Mutating a minibinder against a bacterial 10 kDa chaperonin

The target is the bacterial 10 kDa chaperonin: MLEGKKILPNKILVKRVIIKKDRTDSGIIIPDMAEEVTFVGEVILVGDVPAKLQEPIKIGDRVMYPPRAFQKVRVDDIDYALLNYTDVLLFW

The starting binder is: SSGLSPPALKRRFRILKAAARSFIRLVKEDKEEAKKSKNGEEVAERRRKDKIGARRMIRLLESAKAKAGGEDAAEFQELIERIRAVQ

Backbone model:
């Protein structure tokens, strides 16, 4: 899907980044609810955005986004998240 | 506190606090991965981006702190300090 495909303006495609915990693995599990409040993704594709944005989101950036703000897109058995750039809480 | 904070404001504060905590965890993970990496250029680029992220997150937290009362303002200040400490 990504090969030869263009992404619509104001959209970004990201692959979710999983954050590991530094705690021991001896049966202590990070609560899923805490991780589900904010997701992190790495930007794979960027559509055209309004020129008035001071700093554009670029391929390779990380973004934080809400778990319910994305559309799942599956390509070659890999899941991606399609977002409107306006749903991005923070990027770097 | 006024006790009349809109539910939307409290939700925004909760989301921002969660985002800040996730950011801190991610920076700590980046530093641990840097110790294992053989690619100094990638490590330096990630470090540079994380510093940009820290500046942007602190700006968001400071803006929220100015609008918050009591315990929320204190939590935002603690998060600002934690972000500075992991840089």
């Amino acid at each position: 899907m990504l090969e030869g495909k263009k992404i619509l303006p104001n959209k970004i495609l990201v692959k979710r980044v999983i954050i590991k915990k530094d705690r021991t693995d001896s049966g202590i599990i990070i609560p899923d609810m805490a991780e589900e409040v904010t997701f992190v993704g790495e930007v794979i594709l960027v559509g055209d955005v309004p020129a008035k944005l001071q700093e554009p989101i670029k391929i390779g950036d990380r973004v934080m986004y809400p778990p319910r703000a994305f559309q799942k897109v599956r390509v070659d058995d890999i899941d991606y998240a399609l977002l409107n750039y306006t749903d991005v809480l923070l990027f770097w | 506190s006024s006790g009349l904070s809109p539910p939307a404001l409290k939700r925004r504060f909760r989301i921002l606090k969660a985002a800040a905590r996730s950011f801190i965890r991610l920076v700590k993970e980046d530093k641990e991965e840097a110790k294992k990496s053989k690619n100094g250029e990638e490590v330096a680029e990630r470090r540079r981006k994380d510093k940009i992220g820290a500046r942007r997150m602190i700006r968001l937290l400071e803006s929220a702190k100015a609008k918050a009362g009591g315990e929320d303002a204190a939590e935002f200040q603690e998060l600002i300090e934690r972000i500075r400490a992991v840089q």

All structures and binding outcomes here are computed, not measured.

The first design puts Glu33Gln/Arg56Trp into the starting binder, which serves as the parent, and the predicted bond with the target is much weaker. Arg56, on the binder's second helix, makes a salt bridge to target Glu55 and both packs against Phe91 and hydrogen bonds to its backbone. Tryptophan trades all that for contact with target Leu90. On the first helix, Gln33 gives up the salt bridge to target Lys20, so either mutation could be responsible.

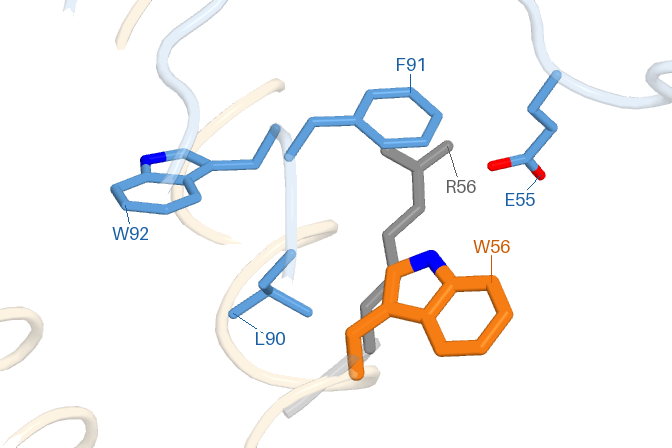
Arg56Trp near target Glu55, Leu90 and Phe91, with the old side chain gray, the new one orange and target residues blue. These views use one predicted model apiece and draw its polar contacts as dashes; the text goes by what most predictions agree on, which may be fewer bonds.

Scoring of Arg25Leu/Arg56Leu places it far below the parent in predicted binding. Leu25 still lies against target Ile19 but cannot pair with Glu35 as arginine does. Leu56, like tryptophan, settles for target Leu90, which suggests that hydrophobic contact is a poor substitute for arginine's polar bonds here.

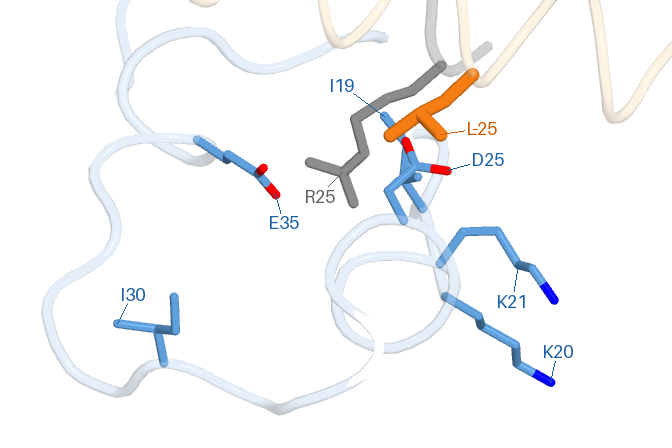
Arg25Leu with target Ile19, Lys20 and Glu35.

Predicted affinity for Phe23Ile/Glu29Asp/Glu33Met goes down. Ile23 keeps phenylalanine's partners, target Met64 and Trp92. The clearer losses are nearby: the shorter Asp29 no longer hydrogen bonds to the backbone of target Lys20 or reaches Ile19, and Met33 has no charge to offer the Lys20 side chain.

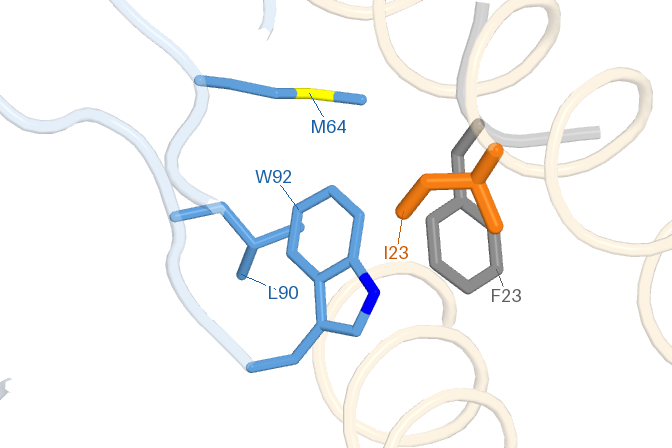
Phe23Ile with target Met64, Leu90 and Trp92.

The binder bearing Ser22Ala/Phe23Met/Leu26Ile is expected to stick about as well as the parent, which stays in place. Ala22 only grazes the target, as serine does, and flexible Met23 still covers target Met64 and Trp92. Ile26 meets target Val40 instead of Ile19, Arg62 and Trp92. The salt bridge from binder Glu33 to target Lys20 also disappears, so it may be dispensable.

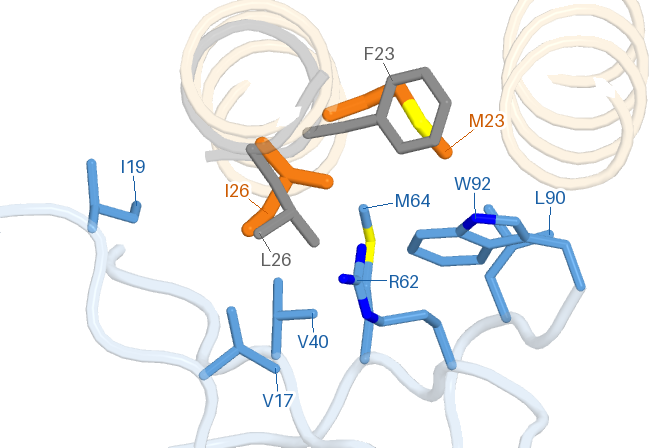
Leu26Ile and Phe23Met among target Ile19, Val40, Arg62, Met64 and Trp92.

Against the parent, Arg25Glu/Glu29Tyr/Asp30Leu is predicted to make a much poorer binder. Glu25 reverses the charge that pairs with target Glu35. Tyr29 keeps contact with target Ile19 but drops the Lys20 backbone hydrogen bond, and Leu30 rests against target Arg62 without aspartate's salt bridge. Removing so many polar links at once probably accounts for the fall.

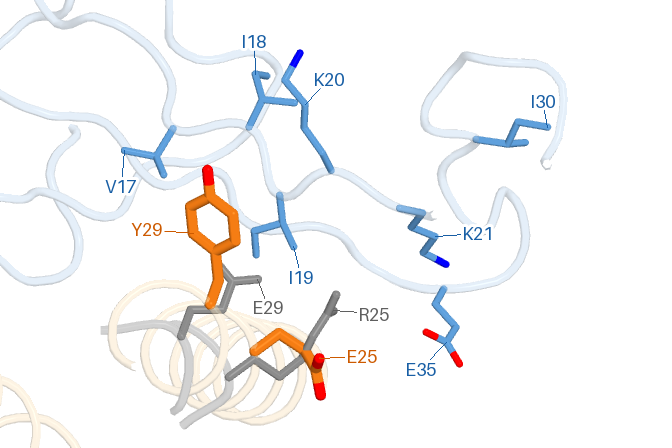
Glu29Tyr and Arg25Glu near target Ile19, Lys20 and Glu35.

In the Arg56Gly/Leu60Arg variant, the modelled bond is weaker than in the parent. Glycine has no side chain for target Glu55 or Phe91, and it tends to destabilize helices. The new arginine, a turn further along, leans on target Leu90, which Leu60 only brushes, but it does not take over the polar bonds of Arg56.

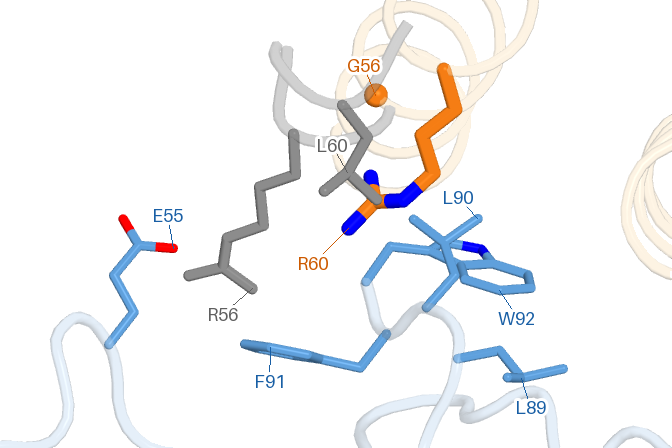
Arg56Gly and Leu60Arg with target Glu55, Leu90 and Phe91.

Scoring of Ala18Ile/Phe23Trp/Met57Ile puts its predicted binding below the parent's. Ile18 gains proper contact with target Val37, Trp23 retains target Met64 and Trp92, and Ile57 stays on target Leu90. The contacts do not explain the decline, although a bulkier ring or stiffer, branched side chains might fit less comfortably.

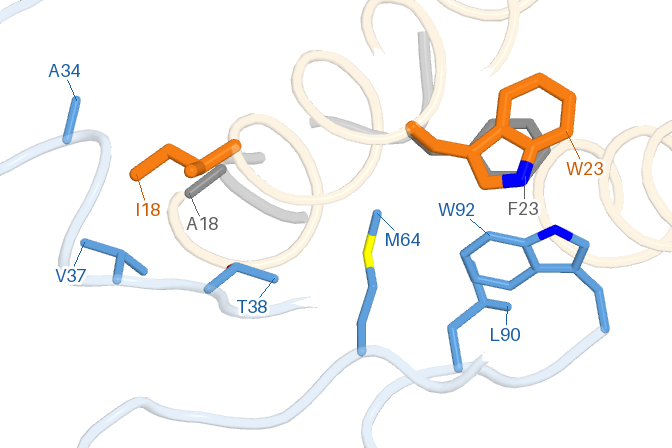
Phe23Trp and Ala18Ile with target Val37, Thr38, Met64 and Trp92.

Predicted affinity for Ala18Thr/Ala19Val/Gly53Tyr drops sharply, and the binder cannot be placed reliably on the target. In the parent, Ala18 sits near target Val37, Ala19 touches Thr38, and Gly53 lies close to Leu90 and Trp92. There may be no room for tyrosine at 53, and threonine and valine favor helices less than alanine does, but these explanations remain guesses.

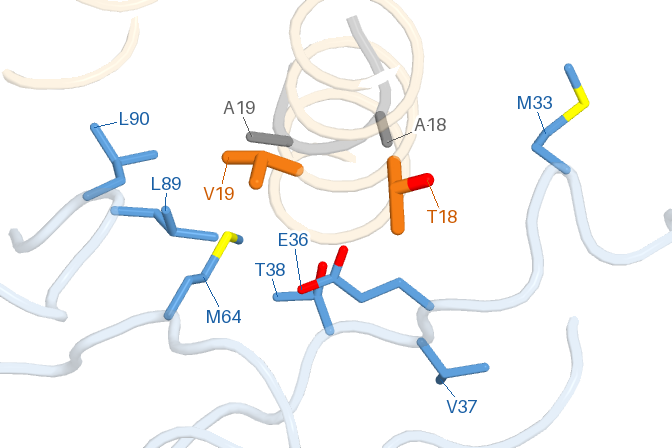
Ala19Val and Ala18Thr near target Val37, Thr38 and Met64.

The binder with Leu26Trp/Glu29Gln/Lys49Leu is predicted to stick worse than the parent. Trp26 adds target Val40 to leucine's contacts, and Gln29 hydrogen bonds to the backbone of target Ile18 and Lys20. However, Leu49 loses lysine's salt bridge to target Asp61 and most of its contact with Trp92. Binder Asp30 and Glu33 lose their salt bridges too, so the larger ring may be shifting its neighbors.

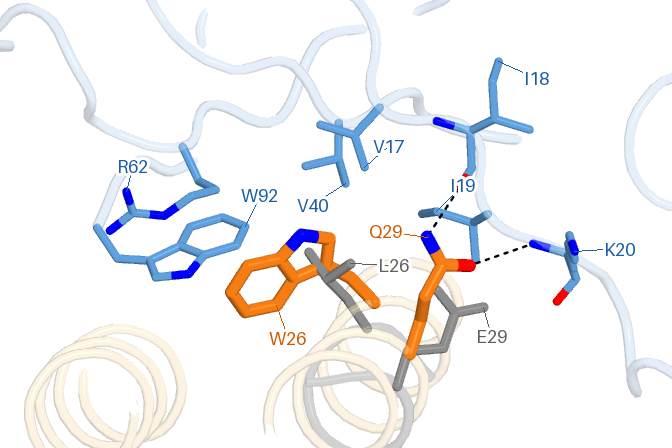
Leu26Trp and Glu29Gln with target Ile18, Lys20, Val40, Arg62 and Trp92.

Compared with the parent, Leu26Ile/Glu29Arg/Met57Glu is expected to leave a far poorer binder. Ile26 loses target Trp92 but gains Val17 and Val40, and it was tolerated in an earlier combination. The new charges are likelier causes. Arg29 abandons target Lys20 and approaches the similarly positive Arg62, while Glu57 presses an acid against the nonpolar target Leu90.

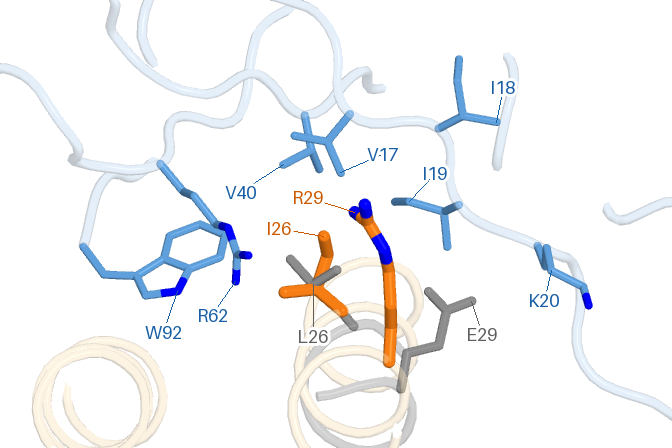
Leu26Ile and Glu29Arg with target Val17, Lys20, Val40 and Arg62.

With Phe23Ser/Leu26Glu/Lys49Phe, the computed bond is much weaker than the parent's, and no dependable binding arrangement emerges. All three original residues touch target Trp92. A small polar group at 23 and an acid at 26 would strip hydrophobic cover from that ring, and phenylalanine at 49 cannot form the salt bridge to target Asp61.

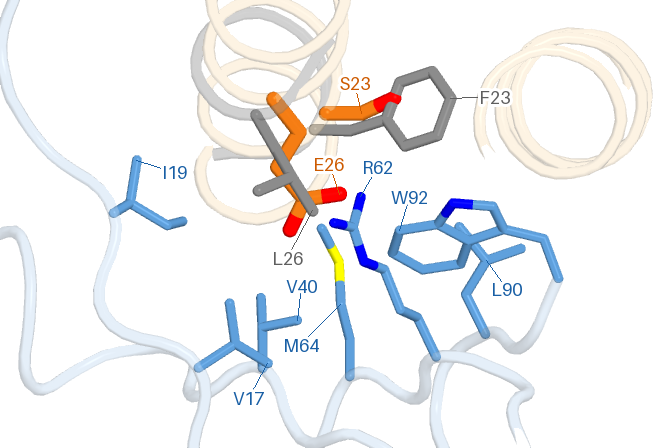
Leu26Glu and Phe23Ser laid onto the parent's pose, near target Ile19, Arg62, Met64 and Trp92.

Scoring of Ile15Phe/Arg46His ranks it below the parent for predicted binding. Phe15, like isoleucine, only skims target Val37 and Thr38. His46 stays against target Arg62 while removing a close approach of two positive charges. That sounds helpful, so the contacts leave this result unexplained.

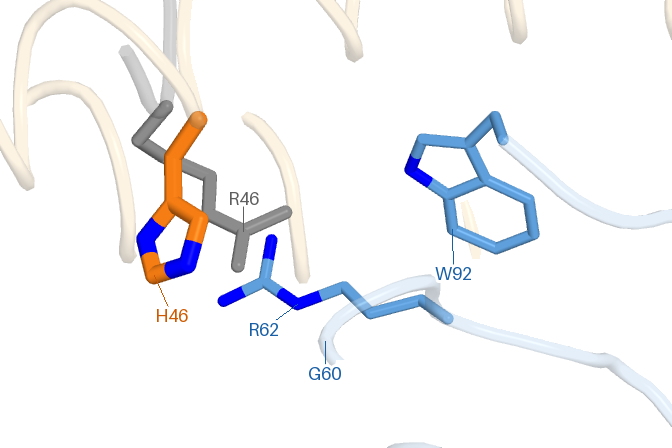
Arg46His with target Gly60, Arg62 and Trp92.

Predicted affinity for Ser22Thr/Arg25Gln goes up. Threonine's extra methyl group plausibly fills a small gap, since Thr22 sits against target Met64 where serine hardly reaches. Gln25 keeps target Ile19 but gives up the Glu35 salt bridge, so that pairing appears unnecessary. Binder Lys49 also lets go of target Asp61 and Trp92. Neither mutation can be credited alone, and both carry forward in the new parent.

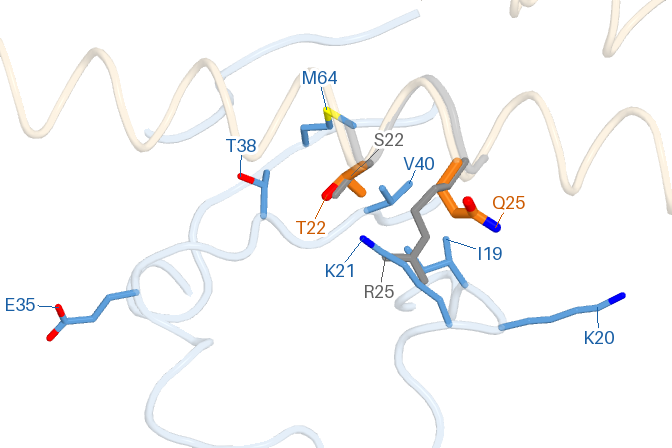
Arg25Gln and Ser22Thr with target Ile19, Glu35, Thr38 and Met64.

The binder that adds Arg14Phe/Ala18Ser/Ala19Met is predicted to stick better than this parent. Phe14 and Ser18 both meet target Val37, replacing a salt bridge and a packing contact with Glu36. Met19 keeps alanine's contact with target Thr38 and extends to Met64 and Leu89, a nonpolar patch that should suit a long, flexible side chain. Binder Lys49 regains target Asp61 and Trp92, though Phe23, Leu26 and Glu29 each lose some packing. This design becomes the parent.

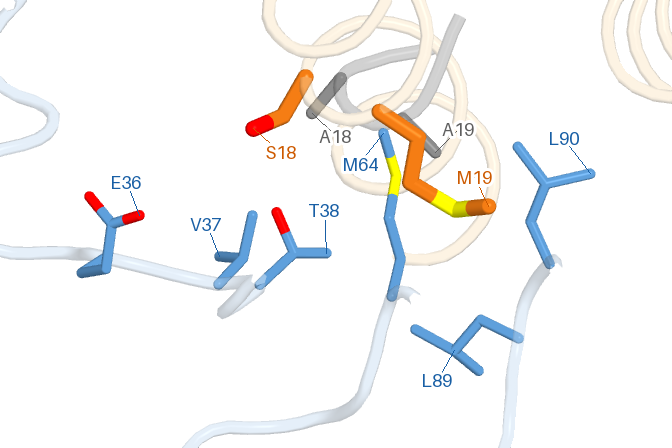
Ala19Met and Ala18Ser with target Val37, Thr38, Met64 and Leu89.

Against that parent, Lys49Ser/Asp50Asn/Leu79Phe is predicted to leave binding essentially unchanged, and it is not kept. Ser49 exchanges lysine's links to target Gly60 and Asp61 and its packing on Trp92 for a hydrogen bond to the Trp92 backbone. Asn50 preserves aspartate's hydrogen bond to the same residue, and position 79, on the third helix, stays clear of the target. Binder Phe23, Leu26 and Glu29 recover their packing, perhaps offsetting the losses.

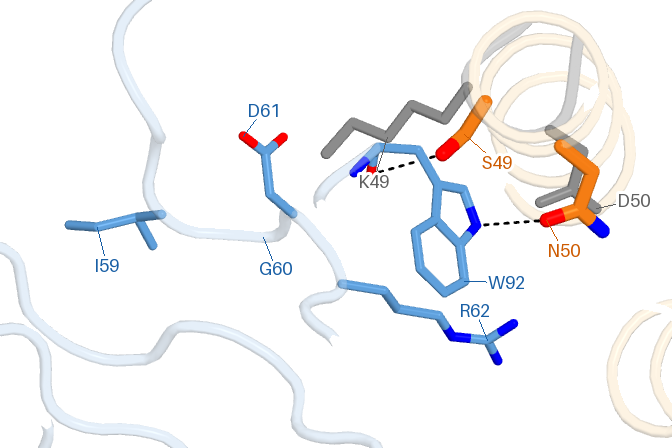
Lys49Ser and Asp50Asn with target Gly60, Asp61, Arg62 and Trp92.

In the Phe14Arg/Asp50Asn variant, the predicted bond is about as strong as in the parent, which is retained. Asn50 again hydrogen bonds to target Trp92. Arg14 loses target Val37 and finds no lasting partner, while binder Arg11 picks up Glu36. This suggests that Phe14 is not essential to the earlier gain and points toward Met19, although Met19 is never separated from Ser18.

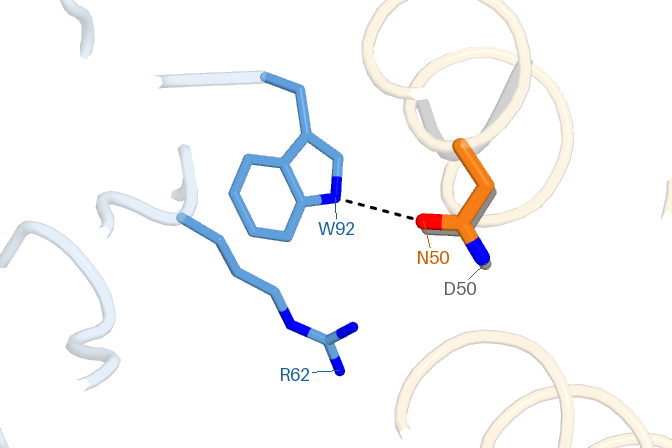
Asp50Asn with target Arg62 and Trp92.

The best design overall carries Arg14Phe/Ala18Ser/Ala19Met/Ser22Thr/Arg25Gln, has a confidently modelled interface, and is predicted to bind better than the starting binder: SSGLSPPALKRRFFILKSMARTFIQLVKEDKEEAKKSKNGEEVAERRRKDKIGARRMIRLLESAKAKAGGEDAAEFQELIERIRAVQ

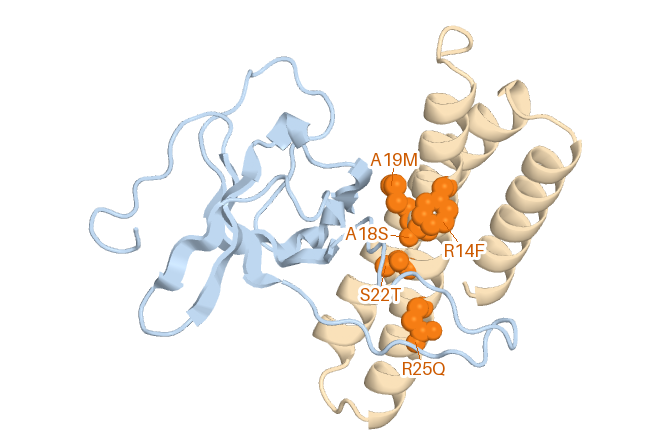
The final complex, with the target pale blue, the binder pale orange and side chains that differ from the start as orange spheres.

The predictions favor a binder that covers the target's hydrophobic strand residues with well-fitted side chains. Methionine at binder position 19 and threonine at 22 reach target Met64, with the methionine also touching Leu89. Positions 23 and 26 do best with nonpolar residues near target Trp92, Ile19 and Val40: phenylalanine and leucine, or methionine and isoleucine in one tolerated combination. Met57 covers target Leu90.

Around that patch, the predictions favor keeping Arg56 for target Glu55 and Phe91, Glu29 for the Lys20 backbone, and Asp30 for Arg62. Position 50 can hydrogen bond to target Trp92 as aspartate or asparagine, while the salt bridges from binder positions 25, 33 and 49 look optional.

Since every design changes several residues, the cautions are inferences. Avoid replacing Arg56, putting a positive charge at 29, placing acids at 26 or 57, shrinking 23 to serine, or crowding Gly53. Tryptophan at 23 or 26 also appears only in designs predicted to bind worse, so extra bulk is no guarantee of a better fit.